# Tuning a helical minibinder against a Nocardioides DUF5130 protein

The target is a DUF5130 domain-containing protein from Nocardioides, possibly a single domain of it: MPSGELTPRQRAEIDKAIRFAEQVSRFEFSVFRGIAQGDPARYARMLHAALVAPARSVLILVDPTVRALEVVTGAEVRRHLPDRQVELAVLAMQTLFSEGDEVGGLVRGIAMLAEHATPQNTLHAGP

The starting design is a minibinder of 63 residues: MTIEELKEEIKELRKELAELIKEKVKLMKNGDNDGEEERIFKKMNKVMDEIEELEEEVREKEE

The predicted pose of the binder on its target:
């Protein structure tokens, strides 16, 4: 997947999804889009570990240069968000990425993760 | 070490990792002398190994 920088509109759409997810779930969401150093899964764990509040944080790493997508959840997040639900969100994002819709994939993935981590069953964000 | 002492050390290591990541990103933007960038990445890995080892100790003590 060729990648350029996200446009301001694309970044705003992702930021809106993040803000909504944080409001409904009470967890923090971060998206890193860039070049992973070394193994992407391990690099994502490093980035997550360096967050202000890792236990309450979800980090999504996208490296378009090697087509990597990683999701890391803190211990508090995992009490509400089972691994199976994370795997489903990853699959949804991968599917939309393969169709060329990176922003839609991220928005949908963030919404799916927040939905399971909240008492609310309905998400407002869509592709 | 007690669980509280382990958690405090993990917190300090995470701060160190955050600073190393900031430095690595700055060097990547400047782009020219890969030796320093590689040194910092090796230190990031060492710090992360320490974090993971301490996190395992906390998990074992909490069980």
């Amino acid at each position: 997947m060729p990648s350029g920088e996200l446009t301001p509109r694309q970044r705003a759409e992702i930021d809106k999804a993040i803000r909504f997810a944080e409001q409904v779930s009470r967890f923090e969401f971060s998206v890193f889009r860039g070049i992973a150093q070394g193994d992407p899964a391990r690099y994502a764990r490093m980035l997550h570990a360096a967050l202000v509040a890792p236990a309450r944080s979800v980090l999504i790493l996208v490296d378009p240069t090697v087509r990597a997508l990683e999701v890391v959840t803190g211990a508090e997040v995992r009490r509400h968000l089972p691994d199976r639900q994370v795997e489903l969100a990853v699959l949804a994002m991968q599917t939309l990425f393969s169709e060329g819709d990176e922003v839609g994939g991220l928005v949908r993935g963030i919404a799916m993760l927040a939905e399971h981590a909240t008492p609310q069953n309905t998400l407002h964000a869509g592709p | 070490m007690t669980i509280e002492e382990l958690k405090e050390e993990i917190k300090e290591l995470r701060k160190e990792l955050a600073e190393l990541i900031k430095e690595k990103v700055k060097l990547m933007k400047n782009g020219d002398n890969d030796g320093e960038e590689e040194r910092i990445f090796k230190k990031m890995n060492k710090v992360m190994d320490e974090i993971e080892e301490l996190e395992e100790e906390v998990r074992e003590k909490e069980e």

The site includes target residues R42, Y43, R45, M46, L47, A49, A50 and R78 in helices, and Q37, G38 and P54 in loops. The binder faces it with two helices. All structures and outcomes here are computed by a structural model, so they are plausible but untested by experiment. Each mutant is made from and compared with the parent, the best design up to that point, and every mutation is in the binder.

## 1. L17T

L17, in the binder's first helix, rests against target M46 and A50. What does L17->T do?

It brings a large predicted loss, and the model cannot place the mutant reliably on the target. Threonine is shorter, partly polar and less suited to a helix, so it probably covers this nonpolar patch poorly.

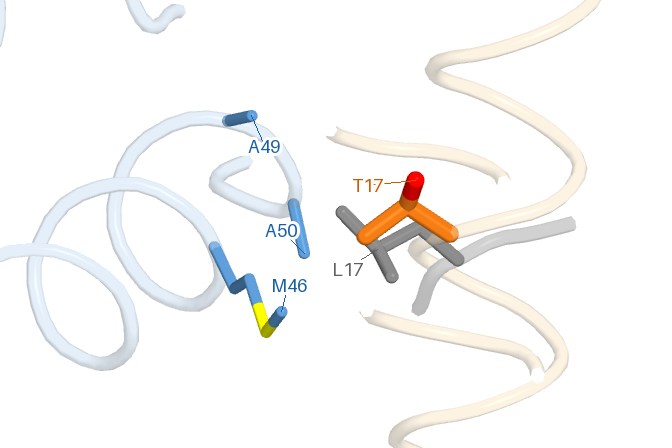
L17->T beside target M46, A49 and A50, with the old side chain gray, the new one orange and target residues blue. Dashes in these pictures mark polar contacts in a single prediction; the text follows the consensus of the predictions, so the two can differ.

## 2. K24T

Farther along the first helix, K24 lies against target loop residue Q37. How does K24->T fare?

Predicted binding is greatly reduced, with no dependable bound structure. Threonine may be too short to reach Q37, and its branching next to the backbone may also unsettle the helix.

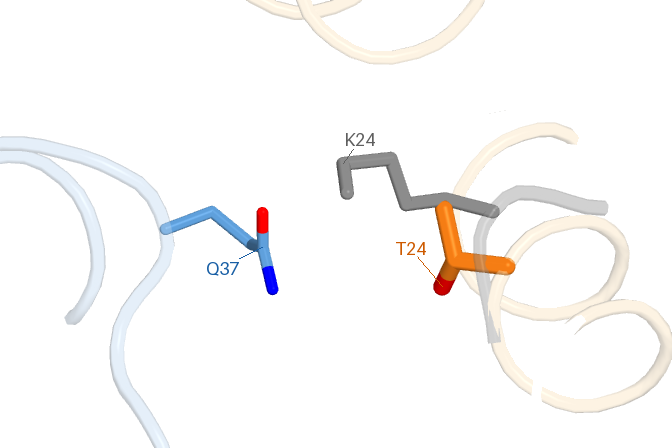
K24->T near target Q37.

## 3. M48W

M48, in the second helix, sits among target R42, R45, M46 and A49. What follows from M48->W?

Computed binding goes down sharply. Tryptophan touches the same residues, but binder N45 loses its backbone hydrogen bond with R42 and its contact with M46, and binder E52 loses its salt bridge to R42. The rigid indole likely takes up its space at the neighbors' expense.

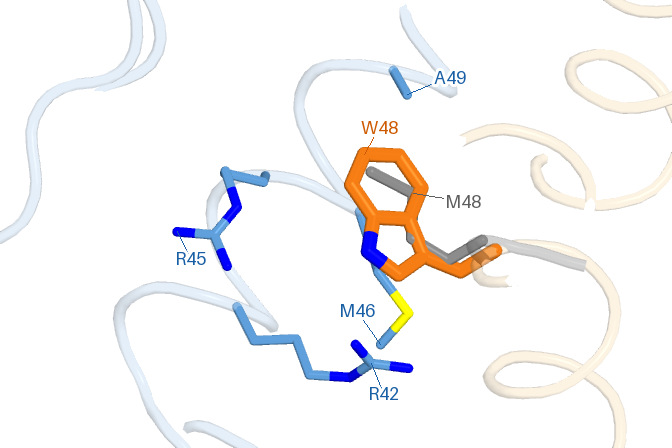
M48->W among target R42, R45, M46 and A49.

## 4. L17A/N45H

Binder L17 covers target M46 and A50, while binder N45 touches M46 and hydrogen bonds with R42, including through the backbone. What is the effect of L17->A/N45->H?

Predicted affinity is much lower, and the binding position becomes uncertain. Alanine removes most of a hydrophobic side chain, and histidine may crowd R42. Either could be responsible, as the pair does not separate them.

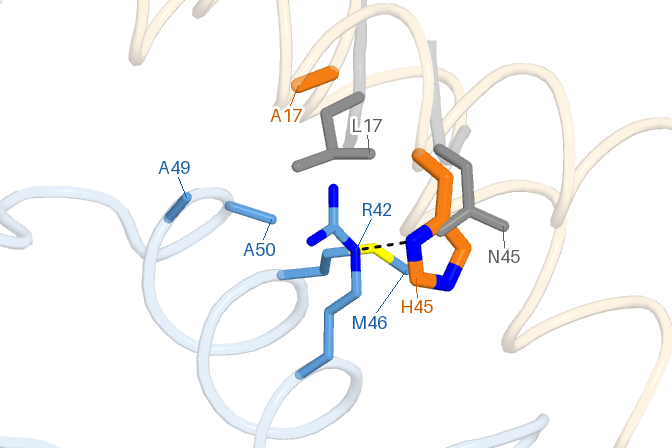
L17->A/N45->H with target R42, M46, A49 and A50.

## 5. F41L

F41, in the second helix, lies across target Q37, G38 and Y43. How does F41->L compare?

This is a predicted loss. Leucine keeps only the Q37 contact, and binder L17 slips away from target A50. A broad, flat ring seems to cover this loop better than a smaller aliphatic group does.

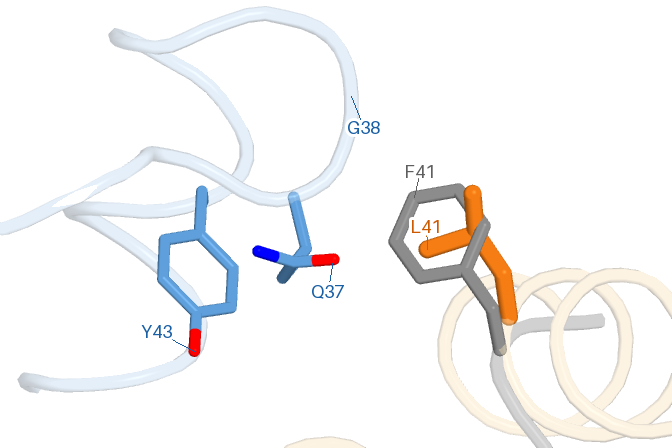
F41->L beside target Q37, G38 and Y43.

## 6. D49W

Binder D49 forms a salt bridge with target R42. What happens with D49->W?

Predicted binding is severely reduced, and no trustworthy complex emerges. Tryptophan can stack with arginine in some settings, but here the loss of the negative charge, the added bulk or both apparently outweigh that possibility.

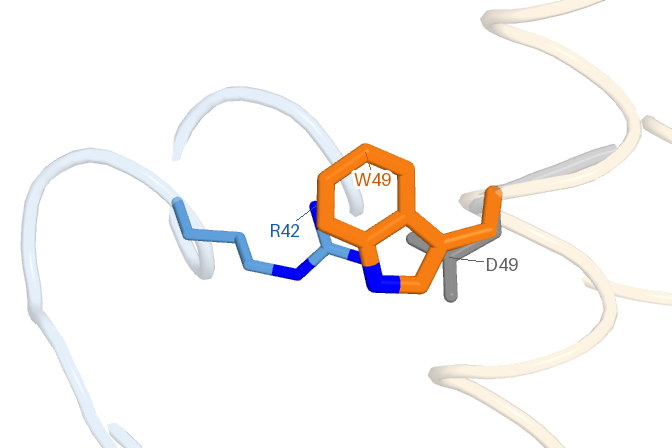
D49->W overlaid on the parent's pose, near target R42.

## 7. N45Y

Binder N45 hydrogen bonds with target R42 and touches M46. What does N45->Y do on its own?

The result is a large predicted loss, with the binder's placement in doubt. Tyrosine can hydrogen bond too, but its hydroxyl sits at the far end of a ring. The space near R42 is probably too tight for it.

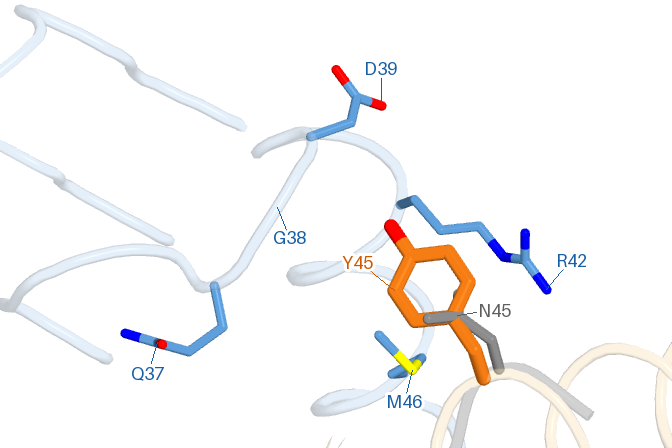
N45->Y with target Q37, G38, D39, R42 and M46.

## 8. K24H

The long, flexible chain of binder K24 meets target Q37. Where does K24->H lead?

Predicted binding is improved, and this mutant becomes the parent. Histidine keeps the Q37 contact, while binder L17 loses touch with target A50, so the contacts alone do not explain the gain. A flat, less flexible ring may sit against glutamine better than lysine does, with more reach than threonine.

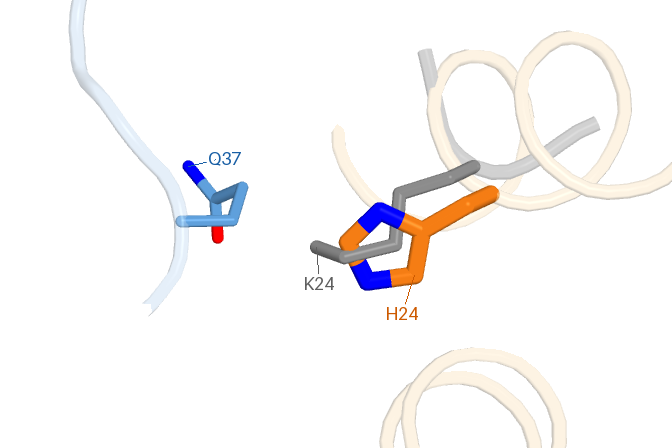
K24->H next to target Q37.

## 9. L17K

In the parent, which now carries H24, binder L17 touches target M46. What comes of L17->K?

Computed binding drops steeply, and the model settles on no reliable arrangement. Lysine has enough length but brings a charge into a nonpolar patch. Together with the threonine result, this suggests that position 17 needs a hydrophobic side chain.

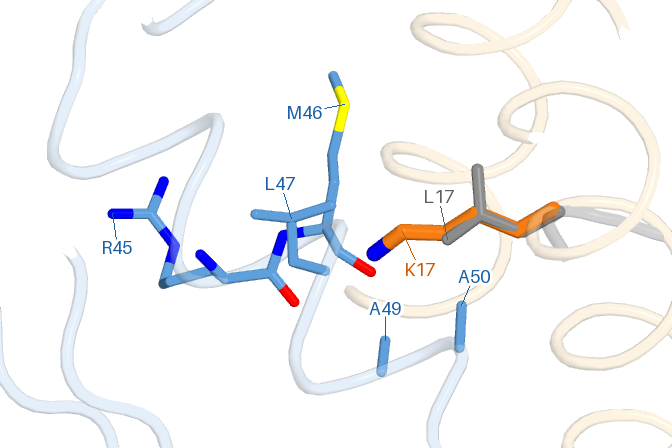
L17->K overlaid on the parent's pose, with target R45, M46, L47, A49 and A50.

## 10. M28V/D49L

Binder M28, late in the first helix, touches target Q37, and binder D49 pairs with target R42. How does M28->V/D49->L turn out?

Predicted affinity is far lower, and the docking is unreliable. As with tryptophan, leucine at 49 cannot form the salt bridge, which makes it a plausible cause. Valine's shorter, branched side chain could also contribute.

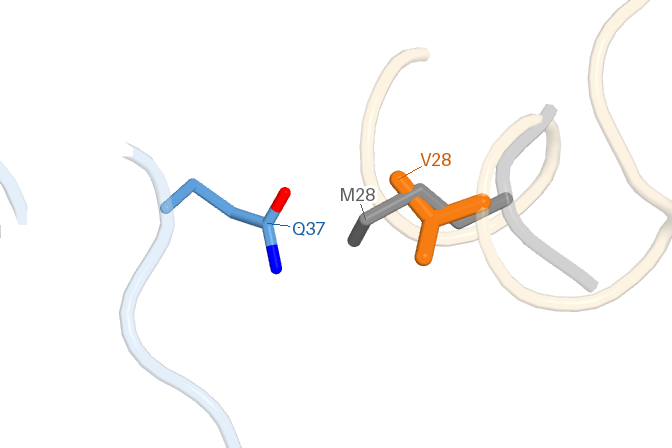
M28->V overlaid on the parent's pose, near target Q37.

## 11. M44R/N45S

Binder M44 and N45 both touch target M46, and N45 also hydrogen bonds with R42. What does M44->R/N45->S do?

The pair gives a large predicted loss and no credible bound position. Arginine puts a positive charge against M46, close to the target's own arginines, while serine shortens a polar side chain. This mutant alone cannot show which matters more.

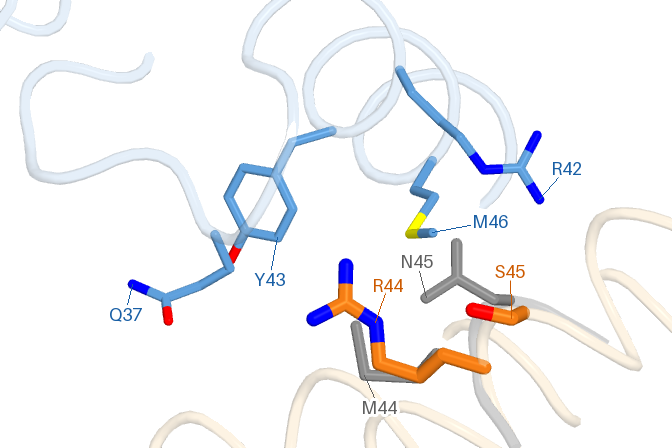
M44->R/N45->S overlaid on the parent's pose, with target Q37, R42, Y43 and M46.

## 12. I21V

Binder I21, in the first helix, rests against target L47. What is the effect of I21->V?

Predicted binding is greatly reduced. Valine only grazes L47 and A50. Binder L17 picks up target A49 and binder F41 picks up Y43 and M46, but binder N45 loses M46. Removing a single carbon seems to leave a gap that these shifts cannot make up for.

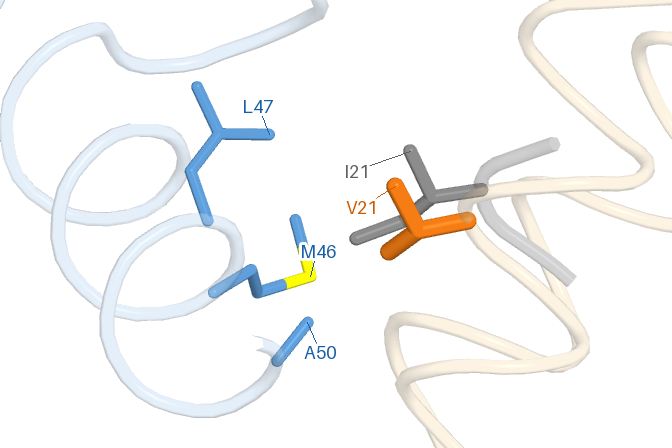
I21->V beside target M46, L47 and A50.

## 13. M28K

Binder M28 presents a nonpolar side chain to target Q37. How does M28->K fare?

It is a predicted gain, and K28 joins H24 in the parent. Lysine makes only faint contact with Q37, while binder I21 now reaches target M46. That added packing may help, and a long side chain with a polar tip may suit this spot beside a glutamine.

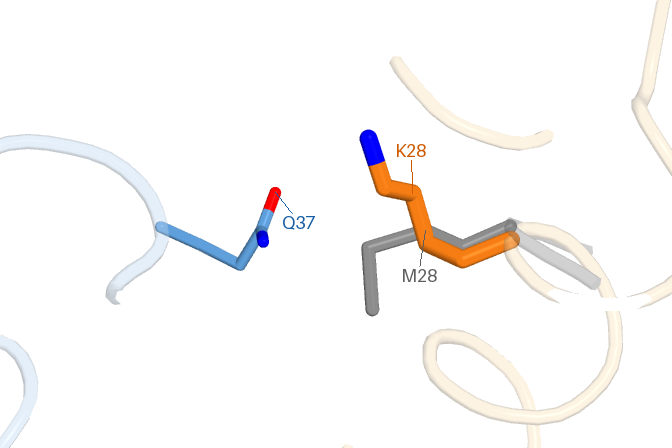
M28->K near target Q37.

## 14. N45D

Binder N45 offers a neutral amide to target R42 and also touches M46. What does N45->D do?

Predicted binding is essentially unchanged, so the parent keeps N45. Aspartate forms a salt bridge with R42 and retains the backbone hydrogen bond and the M46 contact, but binder I21 loses M46. Since binder D49 already pairs with R42, another negative charge may add little.

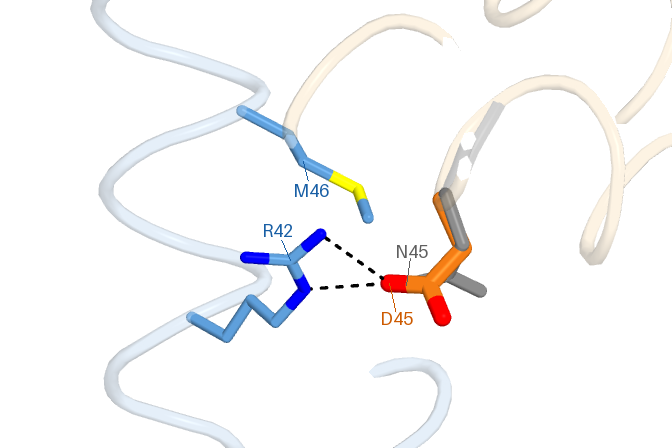
N45->D with target R42 and M46.

## 15. I21Y

Binder I21 now touches both M46 and L47 of the target. What follows from I21->Y?

Computed binding goes down. Tyrosine keeps L47 but loses M46, although binder L17 gains target A49 and binder H24 gains contact and a hydrogen bond with target Y43. With both smaller valine and larger tyrosine faring worse, this spot appears to select for isoleucine's size and shape.

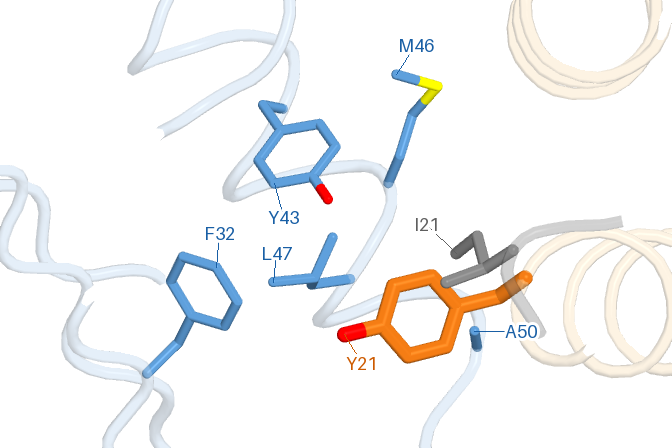
I21->Y among target F32, Y43, M46, L47 and A50.

## 16. F41L

In the parent carrying H24 and K28, binder F41 lies against target Q37. How does F41->L behave in this setting?

Here the predicted loss is large. Leucine still touches Q37, but binder I21 loses target M46. The contacts hardly account for so big a drop, though the ring may help hold the first helix in position. The same mutation can carry a different cost in a different parent.

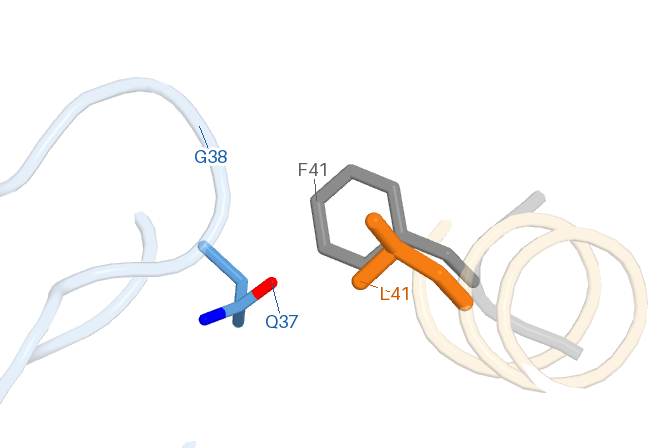
F41->L beside target Q37 and G38.

## 17. R14Q/M48L

Binder R14, in the first helix, touches target A49 and P54, and binder M48 meets target R42, R45, M46 and A49. What does R14->Q/M48->L do?

Predicted affinity is higher, and both mutations pass into the parent. Q14 keeps A49, and L48 keeps R45 and M46. Binder E52 gives up its salt bridge to R42 but lies more closely along R45, while binder R59 comes near the like-charged target R78.

Glutamine removes a positive charge facing an arginine-rich site, and leucine is compact and favors helices. Either could explain the gain, and neither is tested alone.

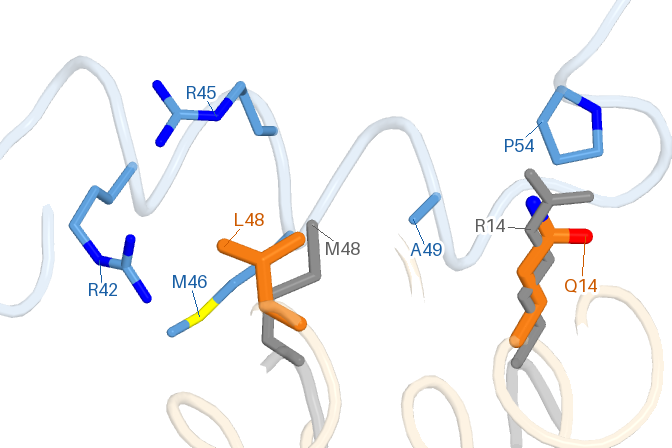
R14->Q/M48->L with target R42, R45, M46, A49 and P54.

## 18. F41I

Binder F41 now spans target Q37, G38 and M46. How does F41->I compare?

Predicted binding is reduced. Isoleucine just brushes Q37. The hydrogen bond that binder K28 makes to Q37 in this parent disappears, as does binder N45's contact with M46. Like leucine, isoleucine is hydrophobic but probably lacks the breadth and reach that the ring provides.

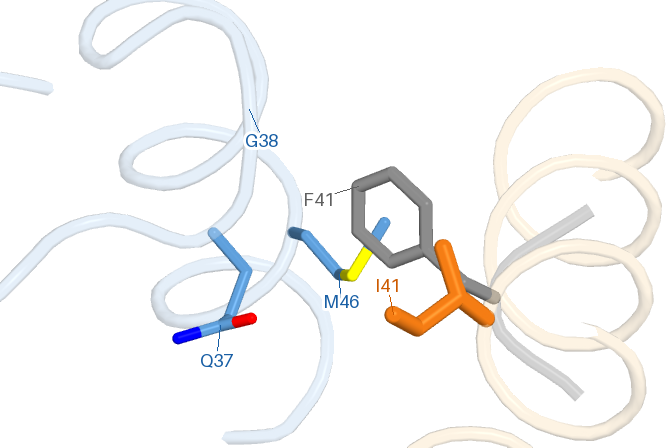
F41->I near target Q37, G38 and M46.

## 19. H24F/N45S

Binder H24 touches target Q37, while binder N45 hydrogen bonds with target R42 and touches M46. What comes of H24->F/N45->S?

Computed binding stays about level, and the parent is retained. F24 keeps Q37, and binder F41 gains target Y43. S45 loses M46 but hydrogen bonds with R42, including through the backbone.

Another ring at 24 and a small polar residue at 45 seem tolerable, though their effects could offset each other. This also points to arginine at 44 as the likelier cause of the predicted loss with M44->R/N45->S, although the parents differ.

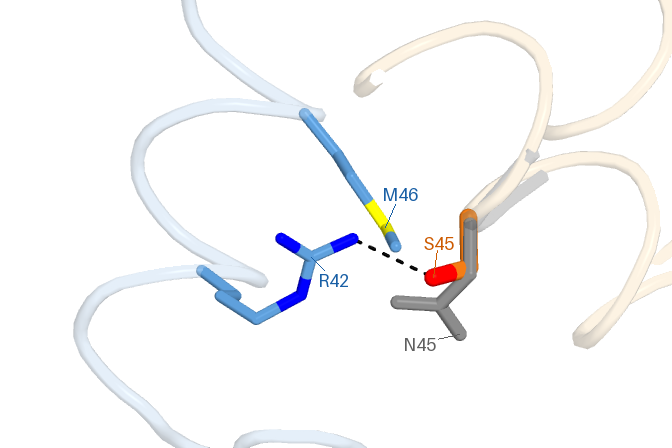
N45->S with target R42 and M46.

## The best design and what the target favors

The best design is mutant 17, which differs from the start by R14->Q/K24->H/M28->K/M48->L. Its predicted binding is greatly improved over the start, and the model is confident of its interface.

Its sequence is: MTIEELKEEIKELQKELAELIKEHVKLKKNGDNDGEEERIFKKMNKVLDEIEELEEEVREKEE

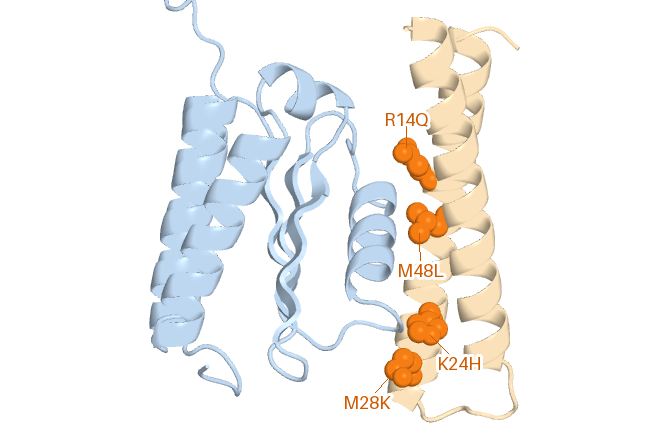
The whole final complex, with the target pale blue, the binder pale orange and side chains that differ from the start as orange spheres.

The predictions favor a closely fitted hydrophobic center around target M46 and L47. Binder L17, I21, M44 and L48 supply it, with A18 against target A50 beside them. Shortening 17 or 21, placing a charge at 17 and probably 44, or putting a large ring at 21 or 48 is disfavored.

At the target's Q37 and G38 loop, the predictions favor phenylalanine at binder position 41 over leucine or isoleucine. Position 24 does better with histidine than with lysine and much worse with threonine, while lysine at 28 can hydrogen bond to Q37.

Toward target R42 and R45, the predictions favor a small polar residue at binder position 45 and a negative charge at 49, with binder E52 pairing with R45. Bulky rings at 45 and nonpolar replacements at 49 are best avoided. Neutral glutamine at 14 suits the edge by target A49, though the evidence for it is shared with leucine at 48.